# Antibody replacements against an Aquirufa LytR/AlgR family response regulator

The surface this antibody Fv covers runs from the target's N-terminal segment, across a short helix and its adjoining loops, to a helical stretch near the C-terminus. It mixes hydrophobic side chains with acidic and basic ones. The target is a LytR/AlgR family response regulator transcription factor from Aquirufa, possibly just one domain of it.

Target sequence: MTVTIRKEQSCTLVIGDQTICIKDILRIEGEGNYSKFHMQDGSKIISCRTLKYFEPYLLERGFIRPSKSAIVNMNAIQAIDFNIHKSIRLVNQHQVTISRRQIKPLKDLFKAAAQQS

Starting Fv: VH: EVQLVESGGGLVQPGGSLRLSCAASGFDFSVYAMNWVRQAPGKGLEWVGFITSEASYGTTEYSTSVKGRFTISRDNSKNTLYLQMNSLRAEDTAVYYCARTFPFSIDIFWGQGTLVTVSS VL: DIQMTQSPSSLSASVGDRVTITCRASSSIDSVHWYQQKPGKAPKLLIYDTSNLQSGVPSRFSGSGSGTDYTLTISSLQPEDFATYYCQQIMNFPRTFGQGTKLEIK

Predicted starting complex, target first:
């Protein structure tokens, strides 16, 4: 599947006292009342905001939501299995579960994205 | 052919309510985020708000000028976007456009607009 | 809210002229979109993410900028380019537009 992602901009996302480049995010994990950013260099950044707060900004910049507890950078995806494992494998080999509810919407989204390229 | 057709505009008194519709055709509506943008006569563009795609759980965001008074919703089975406008004010007088945006690539398409006039 | 201030608010130019329109954000942002609007018509996307030309837009249009200062340039003005131009920031909510620049034939 081929997907064209919008060109990324400079490091402008501010989390607490840090400014980060969104290209460096692998995935964001929702844990109760906070979000944990898993960075390409292996570091983790914690925000007191939920995933819902970040999604609208990130959605326009090449991120998807496989479940209510996860946001994933498209550029970090190595493989997607919609059928057997219902998961996304990232470039660091981490597996992210796709919720049952999200299987069809994400399939439709990637189908539409492929037709645009 | 991609089409977005706004309807439901008209004359309404201050404090009144109005519901706008945006009928979509020619594309898979459910995978797009949808926006409302307005333009007061002779003035510039003002973003009103948006609603995300089905894949993003249909989350809404609003401009501060309309938050609490306007509600954006969508019905993917009818390929229709809605704007419910309550507690209307004279400054809400504008042409209202709907526009689609795609999450992974730039794909922005605008409707032709519907006029809302709020006047006593 | 991030305010977007365009300069100039209007200008007159001749066919063949080079035209530059600027857009300044009240605080640092990551990118802007540029739109063209002709009377009685909906806006049309010209430039996305600061510098990327939308499909079907002539190469005489270009965009650049970073931080708070962004520009749209038309290298050799054509008759069909007389319109109103808007920038829009898409980093923060609300997704504010500039007030517009009306480009008129001289």
């Amino acid at each position: 599947m081929t997907v064209t992602i919008r060109k990324e901009q400079s490091c402008t996302l501010v989390i607490g006292d840090q400014t980060i480049c969104i290209k460096d995010i692998l995935r964001i994990e929702g844990e109760g009342n906070y979000s944990k950013f898993h960075m390409q260099d292996g570091s983790k950044i914690i925000s007191c905001r939920t995933l819902k707060y970040f999604e609208p900004y990130l959605l326009e910049r090449g991120f998807i939501r496989p479940s209510k507890s996860a946001i994933v950078n498209m550029n970090a995806i190595q493989a997607i299995d919609f059928n057997i494992h219902k998961s996304i494998r990232l470039v660091n080999q981490h597996q992210v579960t796709i919720s049952r509810r999200q299987i069809k919407p994400l399939k439709d989204l990637f189908k539409a994205a492929a037709q645009q390229s | 052919e991609v089409q977005l057709v706004e309807s439901g505009g008209g004359l309404v008194q201050p404090g009144g309510s109005l519901r706008l519709s945006c009928a979509a055709s020619g594309f898979d509506f459910s995978v797009y985020a949808m926006n409302w943008v307005r333009q007061a006569p002779g003035k510039g563009l003002e973003w009103v708000g948006f609603i995300t795609s089905e894949a993003s759980y249909g989350t809404t965001e609003y401009s501060t000028s309309v938050k609490g008074r306007f509600t954006i919703s969508r019905d993917n089975s009818k390929n229709t976007l809605y704007l419910q406008m309550n507690s209307l004010r004279a400054e809400d007088t504008a042409v209202y456009y709907c526009a689609r945006t795609f999450p992974f690539s730039i794909d922005i398409f605008w409707g032709q607009g519907t006029l809302v006039t709020v006047s006593s | 809210d991030i305010q977007m201030t365009q300069s100039p608010s209007s200008l007159s130019a001749s066919v063949g002229d080079r035209v530059t329109i600027t857009c300044r954000a009240s605080s640092s942002i990551d990118s802007v979109h540029w739109y063209q609007q002709k009377p009685g018509k909906a806006p049309k996307l010209l430039i996305y993410d600061t510098s990327n030309l939308q499909s079907g837009v002539p190469s005489r249009f270009s965009g650049s900028g970073s931080g708070t200062d962004y520009t749209l340039t038309i290298s050799s003005l054509q008759p069909e380019d007389f319109a109103t131009y808007y920038c829009q920031q898409i980093m923060n909510f609300p997704r504010t537009f500039g007030q517009g620049t009306k480009l008129e034939i001289k």

All structures and binding outcomes here are computed, not measured. HC and LC mark the antibody's heavy and light chains, each numbered sequentially. Each step is compared with the current lead, initially the starting Fv.

## Step 1: HC Tyr57Arg

HC Tyr57Arg likely disfavors complex formation by a wide margin. This CDR-H2 tyrosine lies against target Arg65, Ser67, Lys68, Arg101 and Gln102 and hydrogen bonds to the Lys68 backbone. The arginine variant cannot be placed reliably, plausibly because it brings positive charge into an already basic site.

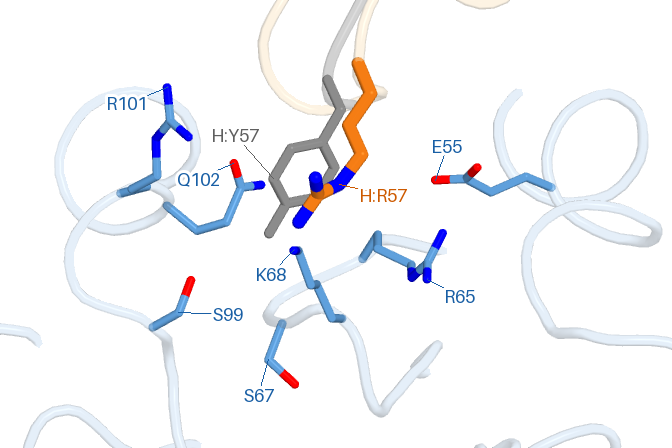
HC Tyr57Arg near target Arg65, Lys68 and Arg101, with the old side chain gray, the new one orange and target residues blue. Here and below, any dashes link polar atoms that lie close in one sampled model; the discussion ignores those that don't recur across predictions.

## Step 2: LC Asp30Val

The LC Asp30Val variant is likely to bind about as well as the current lead, and is not kept. In CDR-L1, Asp30 touches target Thr12, hydrogen bonds to target Tyr57 and forms a salt bridge with target Arg61. Valine only rests against that tyrosine. However, LC Asp49 picks up a salt bridge to Arg61, which may compensate.

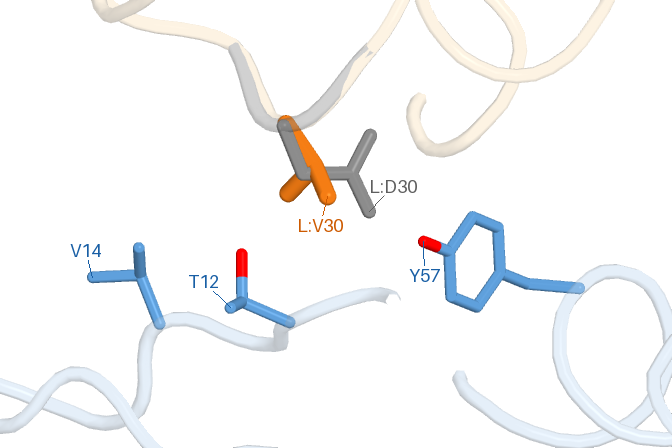
LC Asp30Val near target Thr12 and Tyr57, with the old binder laid onto the new pose.

## Step 3: HC Asp107Tyr

With HC Asp107Tyr, predicted binding is far weaker. The CDR-H3 aspartate touches and hydrogen bonds to target Gln116, whereas the variant has no dependable binding geometry. A large ring may crowd this spot or disturb the loop.

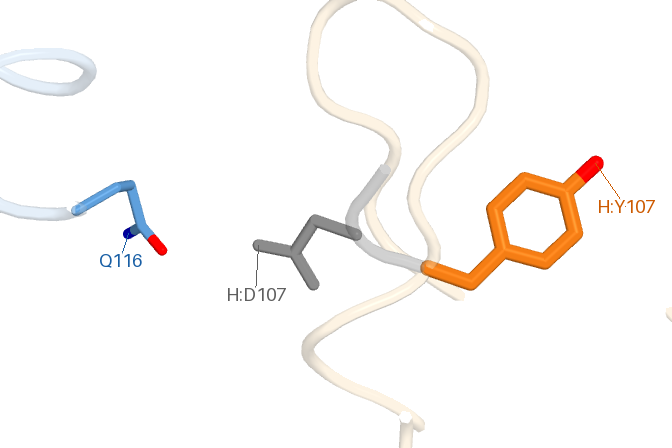
HC Asp107Tyr beside target Gln116.

## Step 4: HC Tyr32Gln

Once HC Tyr32Gln is in the sequence, affinity is expected to be lower. The CDR-H1 tyrosine hydrogen bonds to target Gln116, while glutamine finds no steady partner. The antibody also shifts, and HC Phe102 loses target Leu109, so the cost cannot be pinned on the hydrogen bond alone.

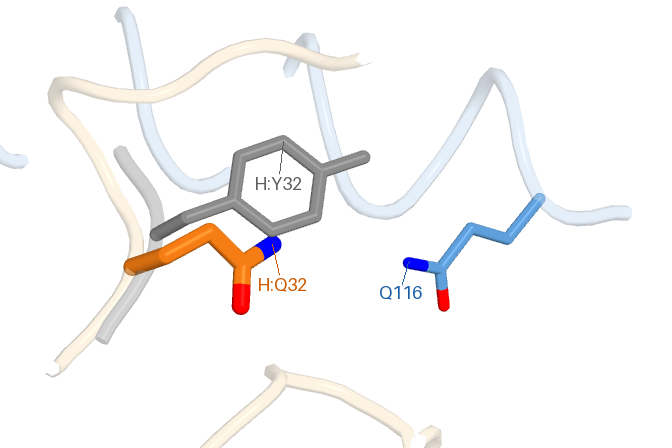
HC Tyr32Gln beside target Gln116.

## Step 5: HC Ser56Arg

Going by the model, HC Ser56Arg greatly diminishes binding. This CDR-H2 serine hydrogen bonds to target Glu55 and touches target Leu59. Arginine keeps the Leu59 contact but bonds to the target backbone at Leu59 and Phe63 instead of to Glu55. HC Thr52 and Pro103 both lose Leu59, suggesting that the long side chain disrupts the surrounding fit.

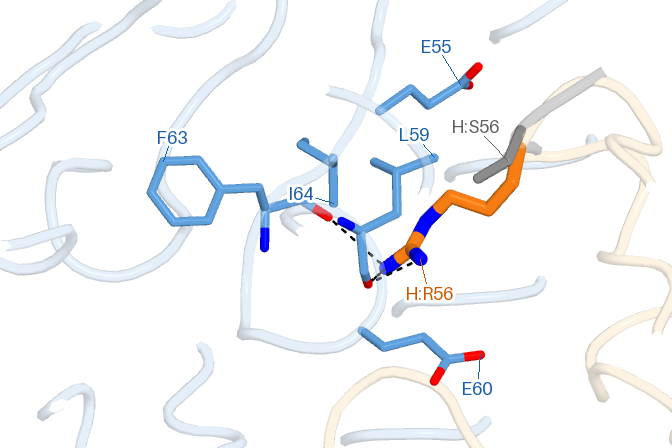
HC Ser56Arg among target Glu55, Leu59 and Phe63.

## Step 6: HC Phe102Leu

HC Phe102Leu likely disfavors complex formation. The CDR-H3 ring lies along the target's C-terminal helix, against Leu109, Ala112, Ala113 and Gln116. Leucine only grazes them, and HC Tyr32 loses its bond to Gln116. Alanines leave a shallow surface that a broad ring probably covers better.

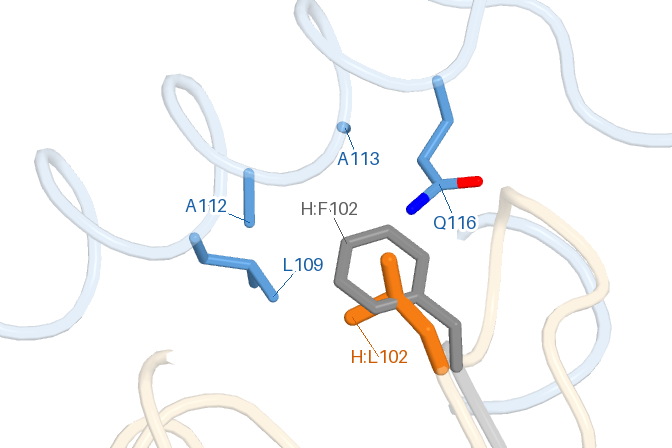
HC Phe102Leu against target Leu109, Ala112, Ala113 and Gln116.

## Step 7: HC Ala55Gly

The HC Ala55Gly variant is likely to bind far less avidly than the current lead. This CDR-H2 alanine touches target Pro105 and makes a backbone hydrogen bond to target Gln102. With glycine, the model cannot settle on a complex. Removing the methyl group may both cost packing and loosen the loop that presents HC Tyr57.

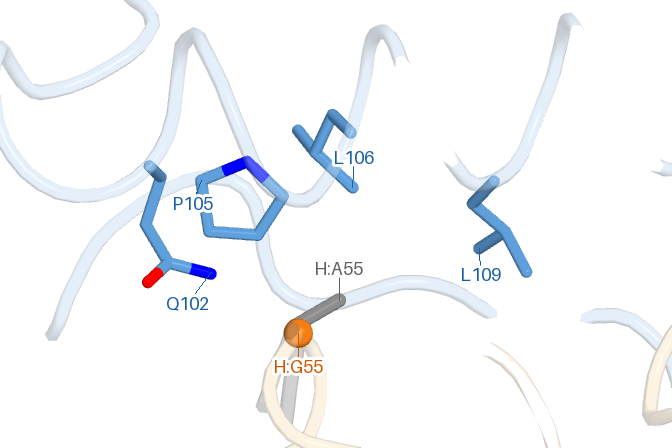
HC Ala55Gly near target Gln102 and Pro105.

## Step 8: HC Tyr32Asn

With HC Tyr32Asn, predicted binding is about as tight as before, and the lead stays. Like glutamine, asparagine loses the bond to target Gln116 and shifts the antibody, so that bond appears dispensable. Here HC Val31 gains target Ala112, while HC Phe104 gains target Gly62 and a backbone hydrogen bond to target Lys7. Those gains may explain why the two amides fare differently.

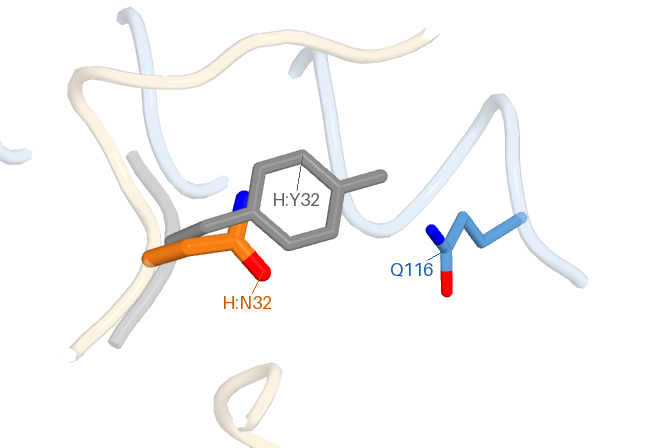
HC Tyr32Asn beside target Gln116.

## Step 9: LC Ser31Asp

Once LC Ser31Asp is in place, expected affinity drops. The CDR-L1 serine only brushes target Arg61. Aspartate hydrogen bonds to target Tyr57, but neighboring LC Asp30 loses its own bond to that residue. Other contacts come and go, and the exchange does not clearly explain the decline.

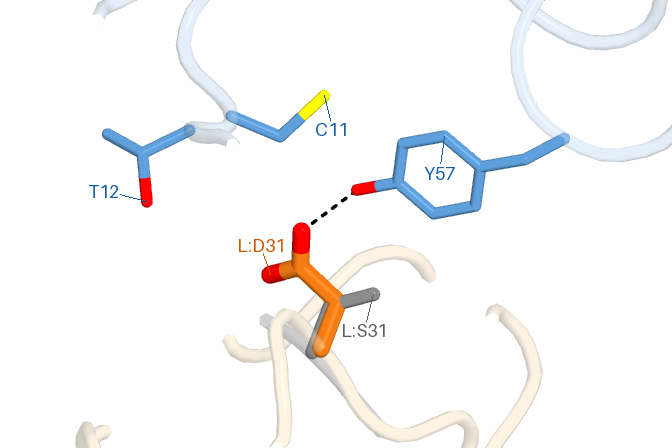
LC Ser31Asp near target Thr12 and Tyr57, with the old binder laid onto the new pose.

## Step 10: HC Tyr57Asp

The model suggests that HC Tyr57Asp sharply diminishes binding. An acid might seem suited to target Arg65, Lys68 and Arg101, yet no reliable arrangement emerges. Since both charges fare badly here, the site probably needs the ring's shape and the tyrosine's reach to the Lys68 backbone.

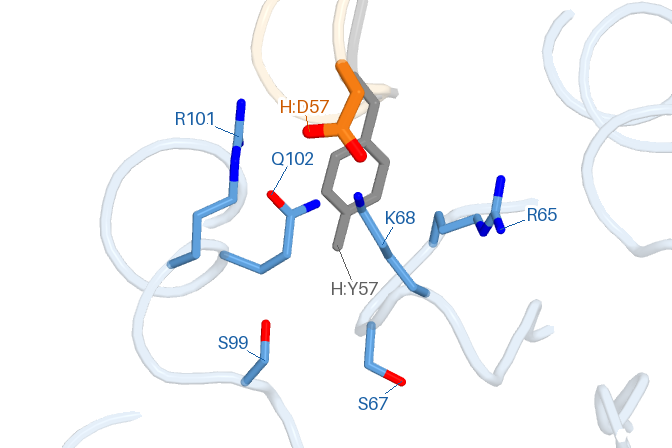
HC Tyr57Asp near target Arg65, Lys68 and Arg101, with the variant laid onto the earlier design's pose.

## Step 11: HC Ala33Ile

HC Ala33Ile likely favors complex formation, and becomes the current lead. This CDR-H1 alanine has no steady target contact, while isoleucine reaches target Leu59 and Glu60, apparently filling unused space. HC Thr101 also gains a hydrogen bond to Glu60. Target Tyr57 loses LC Asp30 and Met91 as partners but gains LC Phe93.

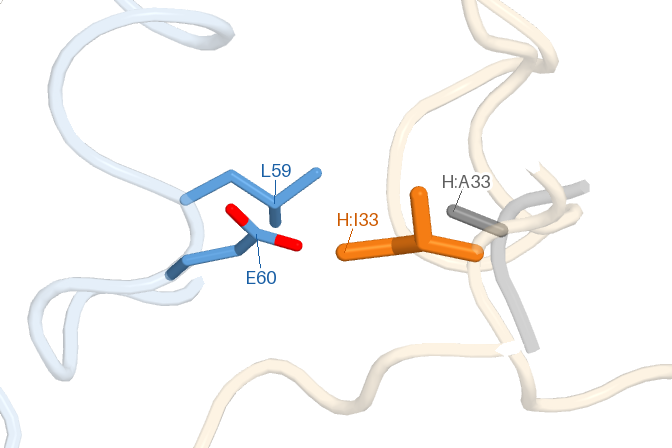
HC Ala33Ile against target Leu59 and Glu60.

## Step 12: HC Ala55Ser

The HC Ala55Ser variant is likely to bind about as well as the new lead, so alanine stays. Serine preserves both the backbone bond to target Gln102 and the contact with target Pro105. Set beside the glycine result, this suggests that a small side chain matters here, whether polar or not.

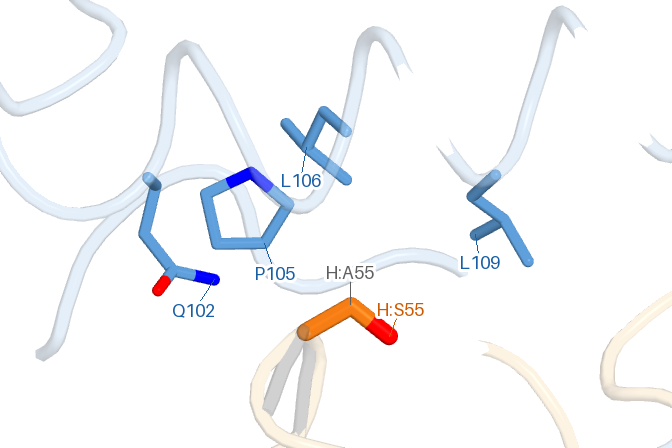
HC Ala55Ser near target Gln102 and Pro105.

## Step 13: LC Asp49Tyr

With LC Asp49Tyr, predicted binding is much the same, and the replacement is left out. The CDR-L2 aspartate forms a salt bridge with target Arg6. Tyrosine gives that up, touching target Glu8 and hydrogen bonding to the target Glu60 backbone instead. It looks like an even trade.

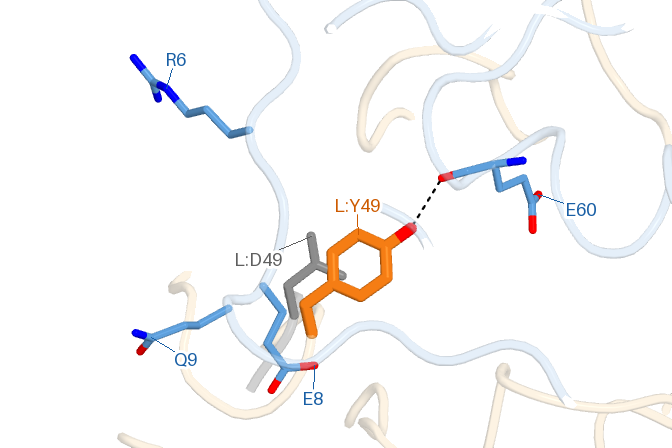
LC Asp49Tyr among target Arg6, Glu8 and Glu60.

## Step 14: HC Ile33Pro

Once HC Ile33Pro is introduced, affinity is expected to fall. Proline still touches target Leu59 but no longer reaches target Glu60. The HC Thr101 bond to Glu60 disappears, as does the LC Asp30 salt bridge to target Arg61. Isoleucine's longer reach seems useful, though proline may also constrain the backbone.

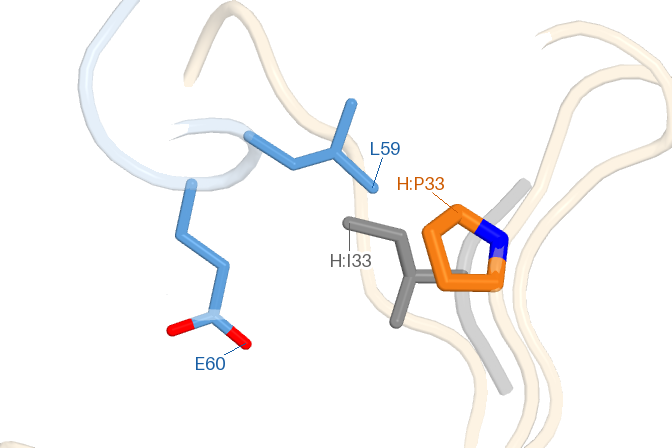
HC Ile33Pro near target Leu59 and Glu60.

## Step 15: HC Thr101Lys

By the model's account, HC Thr101Lys enhances binding, and it joins HC Ile33 in the current lead. In CDR-H3, threonine's hydrogen bond to target Glu60 becomes a salt bridge. Lysine also sits near the like charge of target Arg6, and HC Ile106 loses its contact with that arginine, but the new ion pair apparently outweighs both costs.

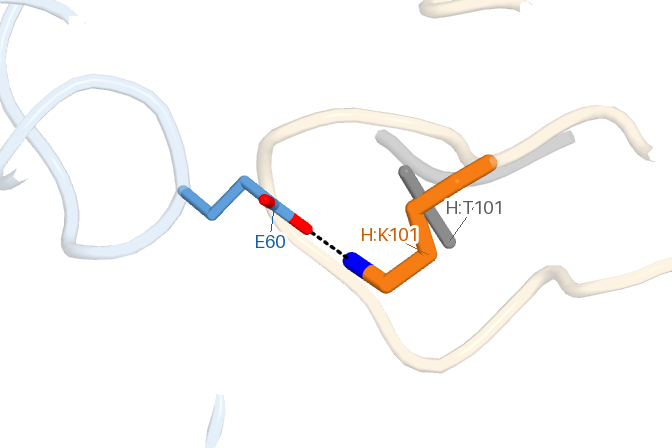
HC Thr101Lys beside target Glu60.

## Step 16: LC Met91Phe

LC Met91Phe likely leaves complex formation unaffected, and is not adopted. In this lead, the CDR-L3 methionine only skims target Thr12, Tyr57 and Arg61, and phenylalanine does likewise. Neighboring LC Ile90 and Asn92 gain hydrogen bonds to target Arg61 and Tyr57 respectively, with no evident payoff.

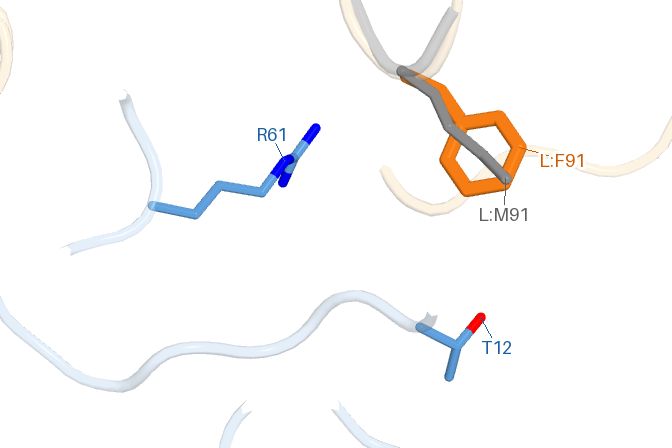
LC Met91Phe near target Thr12 and Arg61.

## Step 17: LC Asp30Val

The LC Asp30Val variant, now carrying HC Ile33 and Lys101, is likely to bind far less avidly than the current lead. Valine again trades the salt bridge with target Arg61 for contact with target Tyr57. Unlike in step 2, LC Asp49 does not take over the bridge, and HC Ile33 also loses target Glu60. That may be why a replacement tolerated in one background is costly in another.

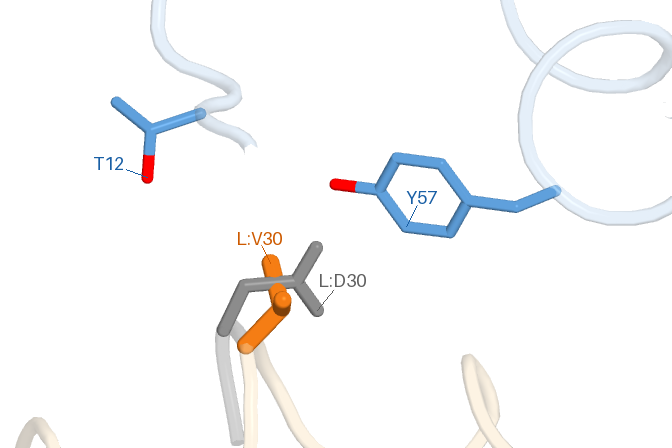
LC Asp30Val near target Thr12 and Tyr57, with the old binder laid onto the new pose.

## The resulting design

The best design overall is HC Ala33Ile/Thr101Lys, with the LC unchanged. It is predicted to bind far better than the starting Fv, and its interface is modelled with confidence.

Final Fv: VH: EVQLVESGGGLVQPGGSLRLSCAASGFDFSVYIMNWVRQAPGKGLEWVGFITSEASYGTTEYSTSVKGRFTISRDNSKNTLYLQMNSLRAEDTAVYYCARKFPFSIDIFWGQGTLVTVSS VL: DIQMTQSPSSLSASVGDRVTITCRASSSIDSVHWYQQKPGKAPKLLIYDTSNLQSGVPSRFSGSGSGTDYTLTISSLQPEDFATYYCQQIMNFPRTFGQGTKLEIK

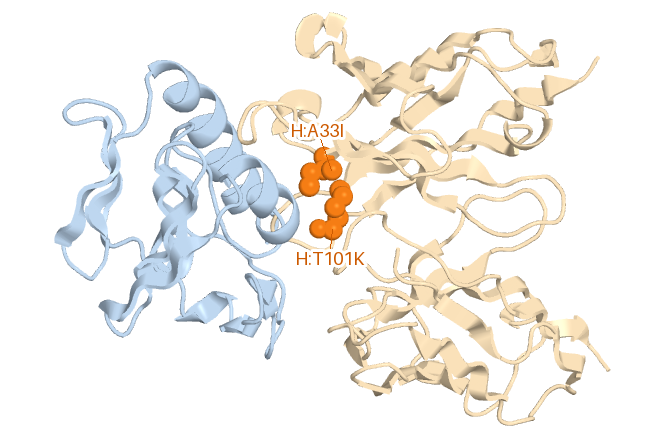
The whole final complex, with the target pale blue, the binder pale orange and the HC Ala33Ile/Thr101Lys side chains as orange spheres.

## What this target wants from a binder

The predictions favor aromatic rings at two sites: HC Tyr57 in the basic patch around target Arg65, Lys68 and Arg101, and HC Phe102 along the C-terminal helix. HC Pro103 and Phe104 add hydrophobic contact around target Leu109, though neither is varied here.

Both predicted gains come at target Leu59 and Glu60, which suit a branched hydrophobic side chain at HC 33 and a positive charge at HC 101. LC Arg95 also pairs with Glu60. Next door, target Arg61 appears to want an acidic partner, supplied by LC Asp30.

In CDR-H2, the models prefer small residues: alanine or serine at HC 55 and serine at HC 56. LC 49 and LC 91 accept the aromatics tried without benefit, and HC 32 tolerates asparagine but not glutamine.

The predictions argue against arginine or aspartate at HC 57, glycine at HC 55, arginine at HC 56, tyrosine at HC 107, leucine at HC 102, proline at HC 33 and aspartate at LC 31. They also favor keeping LC Asp30 once HC Ile33 and Lys101 are in place.